The target is a bacterial protein annotated as large polyvalent protein associated domain-containing protein, possibly just one domain of it.

Target sequence: MKDERGLYYHPFPQNTHVRMYVRETGEGTCFRLWNSDDPNLWEEHGWVSYDAIRQASAMYKGEGFNPNEAYDIEVARELLRKTS

Starting nanobody, numbered sequentially along the chain: DVQLQASGGGSVQAGGSLRLSCVASQNISSFLIVGWYRQVPGSQRERVALIVLAITRYAGSVEGRFTISRDNAKNSIYLQMNNLKPEDSAVYYCRATRESTYWGQGTQVTVSS

Folding the sequences together gives this model.
């Protein structure tokens, strides 16, 4: 999917008002959360690299924190591959 | 459905400290963003502190004085407020975001000079 903000997928398929935007940078694949019902979320989340997501997952290991449920690296890489 | 209950507000003299707590009705380990906002009457609600995944962010006016933390085992989000100033007086709201954004009811902080 693509719009004026860039490439995205729906991290919560039951709520398409939420979009996860993806881009490739020098820091690798990056993610940014957007929600049409939460206008401040775009700036609050900002762009977050996959490495930062992996570090957060490791920090909370064993506490039920599973960011890969929303931050899907395989979907992001496929979107970036298809549009390159 | 997620409910957030904020507490720990009160009156304190300038230079004092307060610790705000926000308890969630569900496991907060699934939330991507947690944070604290504040609002004075007649103004927009302003961001005070956020945790985005493992990254903490602060408003410039509170950096070095306030510390946000989360305790997933207790389903709680905290804001330690040190060296309080009269300008910090506001209603403080906790926030948690997953598939939607959920807000607490607020807790009043009053800092007297």
């Amino acid at each position: 999917m693509k719009d004026e903000r860039g490439l995205y997928y729906h991290p919560f398929p039951q709520n398409t008002h939420v979009r996860m935007y993806v881009r490739e940078t020098g820091e690798g694949t990056c993610f940014r959360l957007w929600n049409s019902d939460d206008p401040n979320l775009w700036e609050e989340h900002g762009w977050v690299s996959y490495d930062a997501i992996r570090q957060a997952s490791a920090m909370y290991k064993g506490e039920g924190f599973n960011p890969n449920e929303a931050y899907d690296i395989e979907v992001a890489r496929e979107l970036l591959r298809k549009t390159s | 459905d997620v409910q957030l209950q904020a507490s720990g507000g009160g009156s304190v003299q300038a230079g004092g400290s307060l610790r705000l707590s926000c308890v969630a009705s569900q496991n907060i380990s699934s939330f991507l963003i947690v944070g604290w906002y504040r609002q004075v009457p007649g103004s927009q609600r302003e961001r005070v502190a956020l945790i985005v995944l493992a990254i903490t962010r602060y408003a410039g006016s509170v950096e070095g004085r306030f510390t946000i933390s989360r305790d997933n085992a207790k389903n709680s989000i905290y804001l330690q407020m040190n060296n309080l100033k009269p300008e910090d007086s506001a209603v403080y709201y906790c926030r948690a975001t997953r598939e939607s954004t959920y807000w607490g009811q607020g807790t009043q902080v009053t800092v007297s000079s």

All structures and binding effects here are computed predictions, and none has been measured.

Trial 1 is Ile33Glu/Arg98Leu, and the predicted verdict is an impaired binder. In the template, the best design so far, Ile33 of CDR1 rests against target His45, while Arg98 of CDR3 grazes target Phe12. The variant has no reliable modelled pose. A carboxylate near target Glu44 may be repelled, but the two mutations cannot be separated.

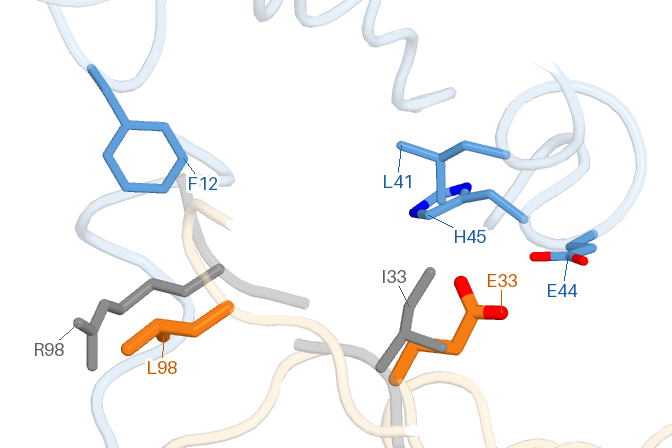
Ile33Glu/Arg98Leu near target Phe12, Glu44 and His45, with old side chains gray, new ones orange and target residues blue. The close-ups each come from a single predicted structure, whose polar contacts are dashed; the text goes by what most predictions agree on, which may be fewer bonds.

In trial 2, Arg95Asn/Thr97Ser, predicted affinity goes down sharply. The template's Arg95, in CDR3, forms salt bridges with target Asp38 and Glu44, whereas Thr97 only brushes target Asp38 and Leu41. No dependable pose emerges. Asparagine is short and neutral, so losing the salt bridges is the likelier cause.

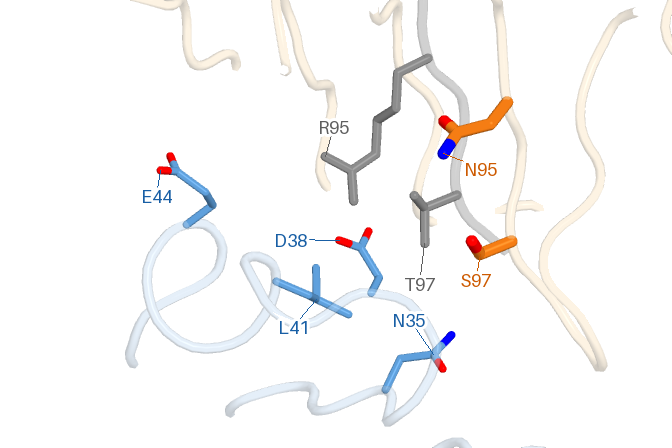
Arg95Asn/Thr97Ser beside target Asp38, Leu41 and Glu44.

Trial 3, Leu32Val/Ile33Tyr, has an unfavorable predicted effect on binding. In CDR1, Val32 keeps leucine's contact with target Tyr71 and adds Phe65 and Pro67. Tyr33 leaves target His45 to lie against Leu41 and hydrogen-bond to Glu44. Binder Leu53 picks up target Ala56, but binder Arg57 loses its hydrogen bond to the His45 backbone. The new contacts may not repay the loosened hold on His45.

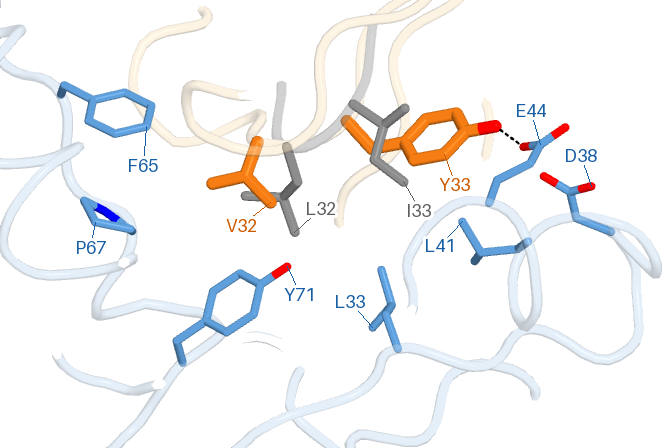
Leu32Val/Ile33Tyr among target Leu41, Glu44, Phe65, Pro67 and Tyr71.

Trial 4 makes Leu32Arg/Arg95Asn, and the model's verdict is a greatly impaired binder. The template has Leu32 against target Tyr71 and Arg95 paired with target Asp38 and Glu44; the variant cannot be placed with confidence. A charge may suit the aromatic patch poorly, but Arg95Asn, shared with trial 2, could explain the loss by itself.

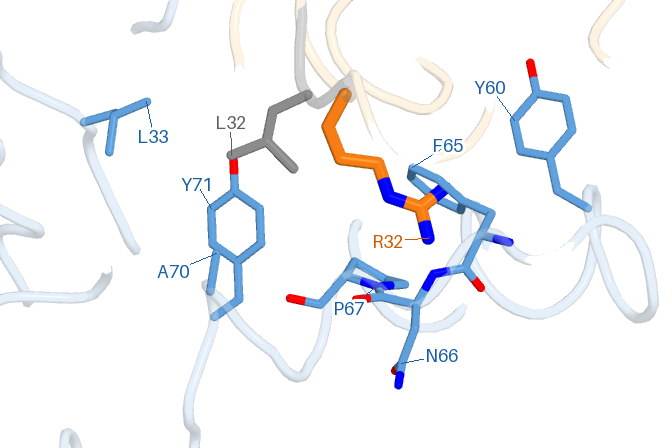
Leu32Arg, overlaid on the template's pose, near target Phe65, Ala70 and Tyr71.

With Arg57Gly/Thr97Ser in trial 5, predicted affinity falls steeply. Arg57, in CDR2, hydrogen-bonds to the backbone of target Glu44 and His45, and glycine has no side chain to do so. The variant's pose is uncertain. Arg57 looks like an anchor, although Thr97Ser, at a light contact with target Asp38 and Leu41, has now appeared in two large losses and cannot be cleared.

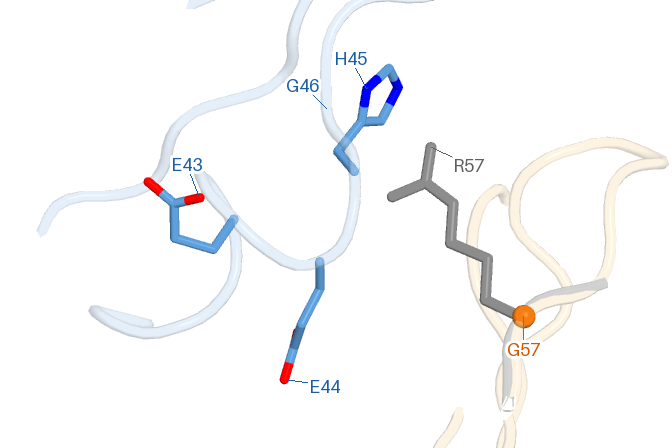
Arg57Gly, overlaid on the template's pose, beside target Glu44, His45 and Gly46.

For trial 6, Thr97Met, the computed effect on binding is essentially null. Threonine skims target Asp38 and Leu41, while the longer methionine reaches target Leu33. The position evidently has room for a hydrophobic chain, but the template stays unchanged.

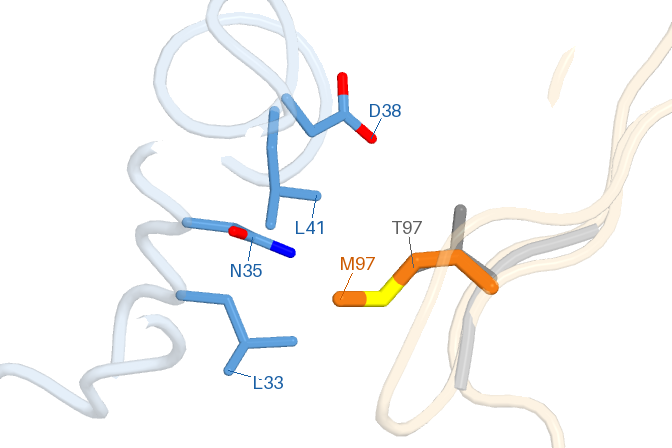
Thr97Met near target Leu33, Asp38 and Leu41.

Trial 7 is Ser29Phe, and the predicted verdict is an improved binder. Ser29, in CDR1, hydrogen-bonds to the backbone of target Glu63. Phenylalanine instead settles against target Tyr60, Glu63 and Phe65, and binder Asn72, in the framework, now bonds to the Glu63 backbone. The ring probably helps by burying aromatic surface while that backbone keeps a polar partner. Phe29 enters the template.

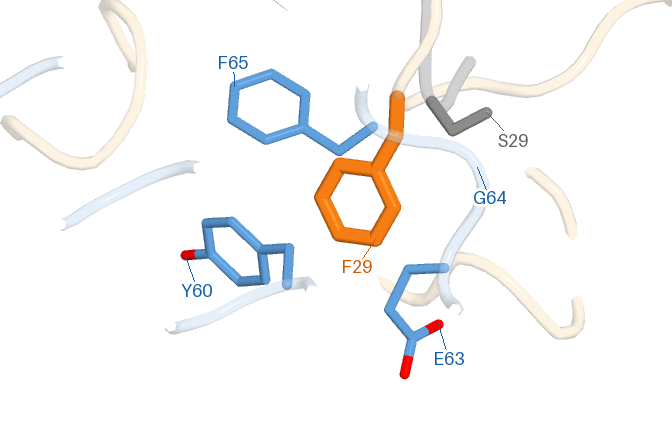
Ser29Phe against target Tyr60, Glu63 and Phe65.

In trial 8, Leu53Gly/Glu99Arg, predicted affinity drops a long way. Leu53 of CDR2 sits among target Val48, Ile53, Phe65 and Tyr71. Glu99 of CDR3 lies on target Phe12 and uses its backbone to hydrogen-bond to Asn15. The variant finds no trustworthy pose. Glycine would leave the hydrophobic cluster unfilled, though the charge reversal may also contribute.

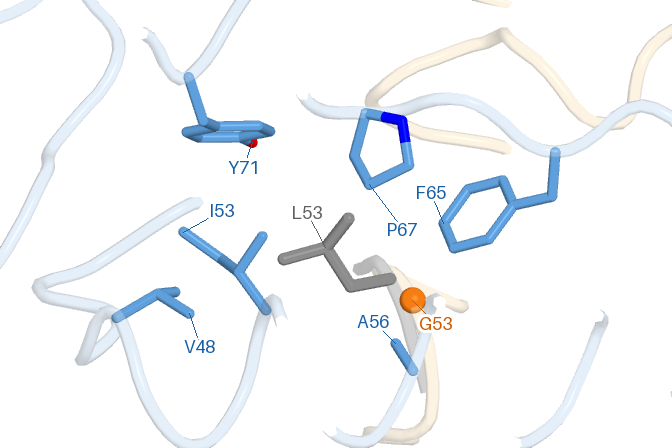
Leu53Gly, overlaid on the template's pose, among target Val48, Ile53, Phe65 and Tyr71.

Trial 9, Ala54Ser/Glu99Pro, is computed to have an unfavorable effect. Ala54, in CDR2, nestles against target Ala56 and Met59, which the more polar serine hardly reaches. Pro99 gives up target Phe12 and the Asn15 hydrogen bond for faint contact with Asn35 and Asp38, perhaps because proline constrains the backbone and lacks an amide hydrogen. CDR1 shifts too: Phe29 loses target Glu63 and Phe65, Leu32 trades target Phe12 for Phe65, and Ile33 gains target Glu44. Either mutation could be responsible.

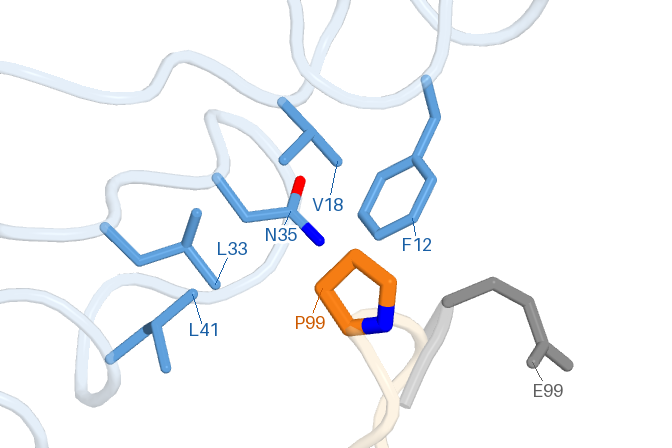
Glu99Pro near target Phe12 and Asn35, with the template overlaid on the variant's pose.

Trial 10 makes Arg95Lys/Thr101Ser, and the model's verdict is an improved binder. Lysine retains both salt bridges, to target Asp38 and Glu44. Ser101, in CDR3, keeps threonine's hydrogen bond to Asp38 and also rests against that residue. Such similar contacts do little to explain the gain. Both mutations join the template.

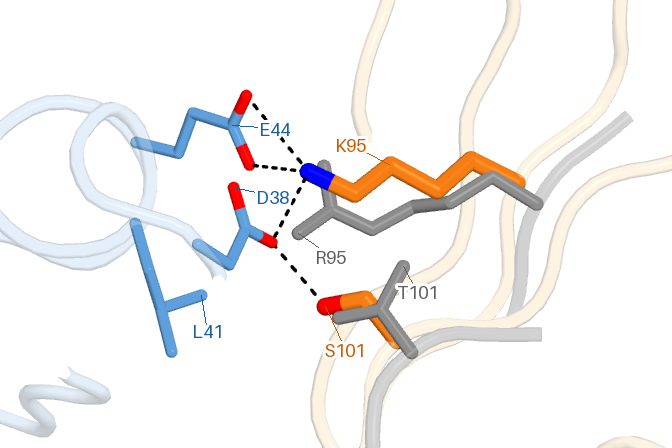
Arg95Lys/Thr101Ser beside target Asp38, Leu41 and Glu44.

With Arg98Tyr in trial 11, predicted affinity stays about the same. Both side chains lie on target Phe12, and tyrosine adds a hydrogen bond to target Glu69. Binder Glu99 swaps its backbone bond with target Asn15 for one with Asn35, while its side chain engages Asn15. Binder Leu32 loses target Phe12 and Ala70. Gains and losses appear to cancel, and Arg98 is kept.

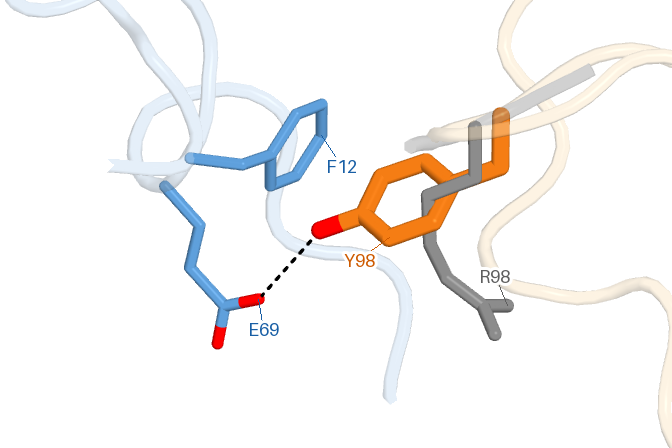
Arg98Tyr with target Phe12 and Glu69.

For trial 12, Thr97Val/Glu99Ala, the predicted effect is roughly null. Valine meets target Leu41 just as threonine does in this template. Ala99 preserves both the Phe12 contact and the backbone bond to target Asn15, suggesting that the carboxylate is dispensable. Binder Leu32 slips off target Tyr71. Neither mutation is adopted here.

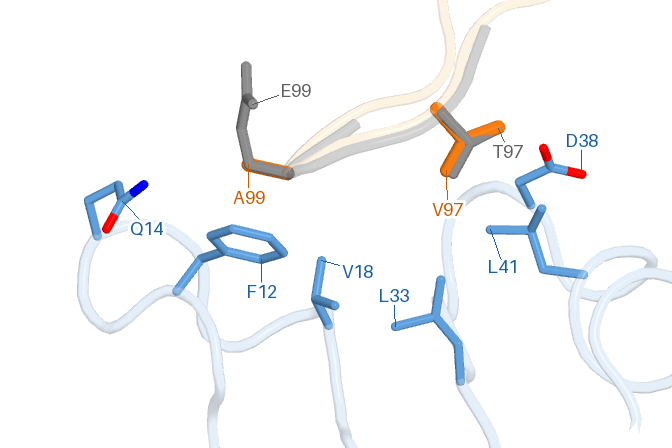
Thr97Val/Glu99Ala near target Phe12, Gln14 and Leu41.

Trial 13 is the reversion Ser101Thr, and the predicted verdict is an equivalent binder. Either residue touches and hydrogen-bonds to target Asp38. Since restoring threonine costs nothing evident, the gain in trial 10 most likely comes from Lys95. The template keeps Ser101.

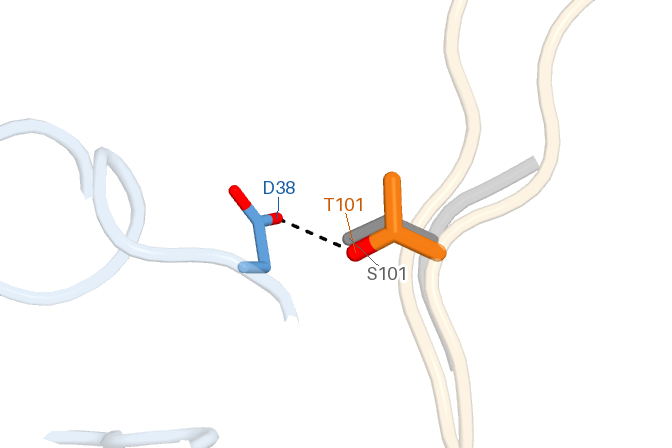
Ser101Thr beside target Asp38.

In trial 14, Ile33Arg/Glu99Asp, predicted affinity goes down heavily. The template has Ile33 on target His45 and Glu99 on Phe12 and Asn15, but the variant yields no credible pose. Glutamate, tyrosine and arginine at binder position 33 have all accompanied losses, hinting that a compact nonpolar side chain fits best. Each came with a second mutation, however, so Asp99 may share the blame.

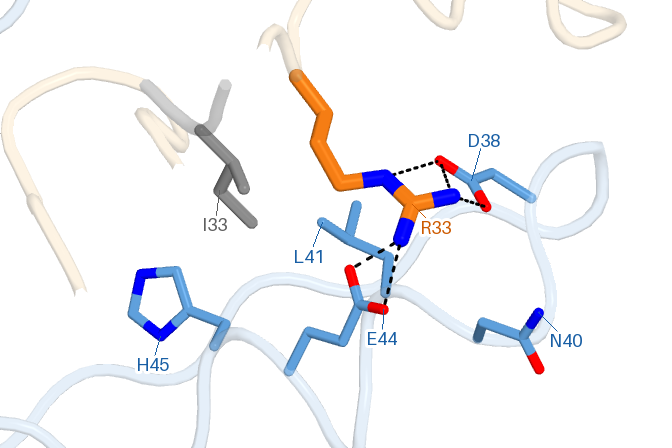
Ile33Arg near target Leu41, Glu44 and His45.

Trial 15, Thr97Gly/Ser100Tyr, has an unfavorable computed effect. Gly97 loses threonine's contact with target Leu41 and makes no stable replacement. Tyr100 leans on target Asn15, where serine only grazed Asn15 and Asn35. Binder Ile33 moves off target His45 toward Leu41 and Glu44. Glycine may loosen CDR3, or the bulky tyrosine may shift the fit.

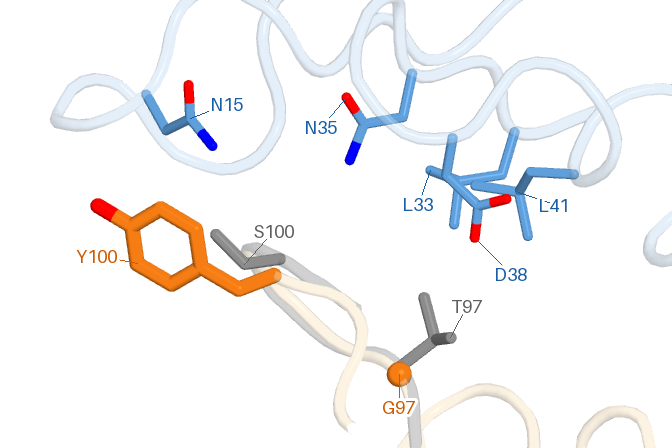
Thr97Gly/Ser100Tyr near target Asn15, Asn35 and Leu41.

Trial 16 makes Leu53Val/Thr97Val, and the predicted verdict is an improved binder. Val53 touches the same target residues as leucine, Ile53, Phe65 and Tyr71, and Val97 stays on target Leu41. Unchanged partners leave the gain unexplained. Val97 was part of a neutral pair in trial 12, which points tentatively to Val53, but neither is tested alone. Both are carried forward.

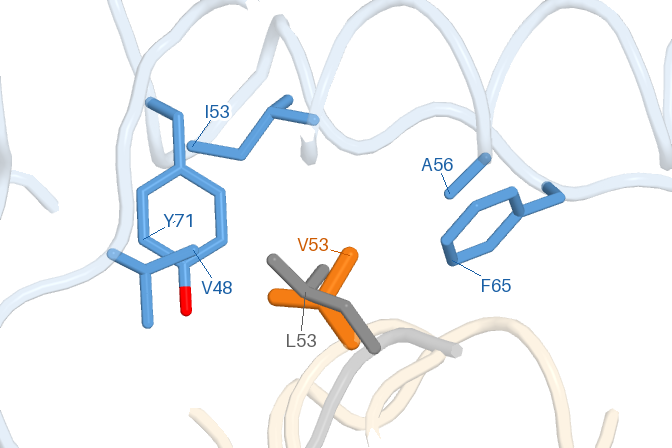
Leu53Val among target Val48, Ile53, Phe65 and Tyr71.

The best design overall carries Ser29Phe/Leu53Val/Arg95Lys/Thr97Val/Thr101Ser. It has a confidently modelled interface and is predicted to bind far better than the starting nanobody.

Final sequence: DVQLQASGGGSVQAGGSLRLSCVASQNIFSFLIVGWYRQVPGSQRERVALIVVAITRYAGSVEGRFTISRDNAKNSIYLQMNNLKPEDSAVYYCKAVRESSYWGQGTQVTVSS

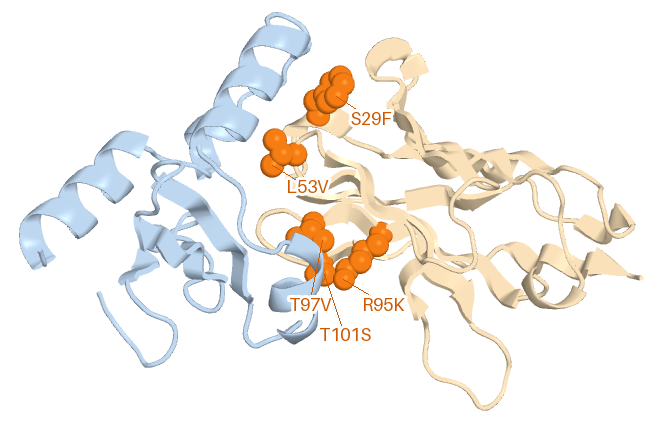
The whole final complex, with the target pale blue, the binder pale orange and side chains that differ from the start as orange spheres.

Against this target, the predictions favor a binder that covers a hydrophobic surface and complements an acidic one. On the hydrophobic side, they favor an aromatic ring at binder position 29 for target Tyr60 and Phe65, and an aliphatic side chain at 53 for target Ile53, Phe65 and Tyr71, with valine in the best design. That design also retains binder Leu32 against target Phe12, Leu33, Ala70 and Tyr71, binder Ile33 against target His45, and binder Ala54 against target Ala56.

On the acidic side, they favor a positive charge at binder position 95, preferably lysine, between target Asp38 and Glu44. Binder Arg57 holds the backbone of target Glu44 and His45, framework Tyr37 hydrogen-bonds to Glu44, and either serine or threonine at binder position 101 serves Asp38. CDR3 has some latitude, accepting methionine or valine at 97, tyrosine at 98 and alanine at 99.

The changes to avoid, with the caution that all were seen in paired mutations, are a neutral residue at binder position 95, glycine at 53, 57 or 97, charge at 32, charge or bulk at 33, and proline, arginine or aspartate at 99. Added contacts alone do not ensure better predicted binding, especially when established ones are displaced.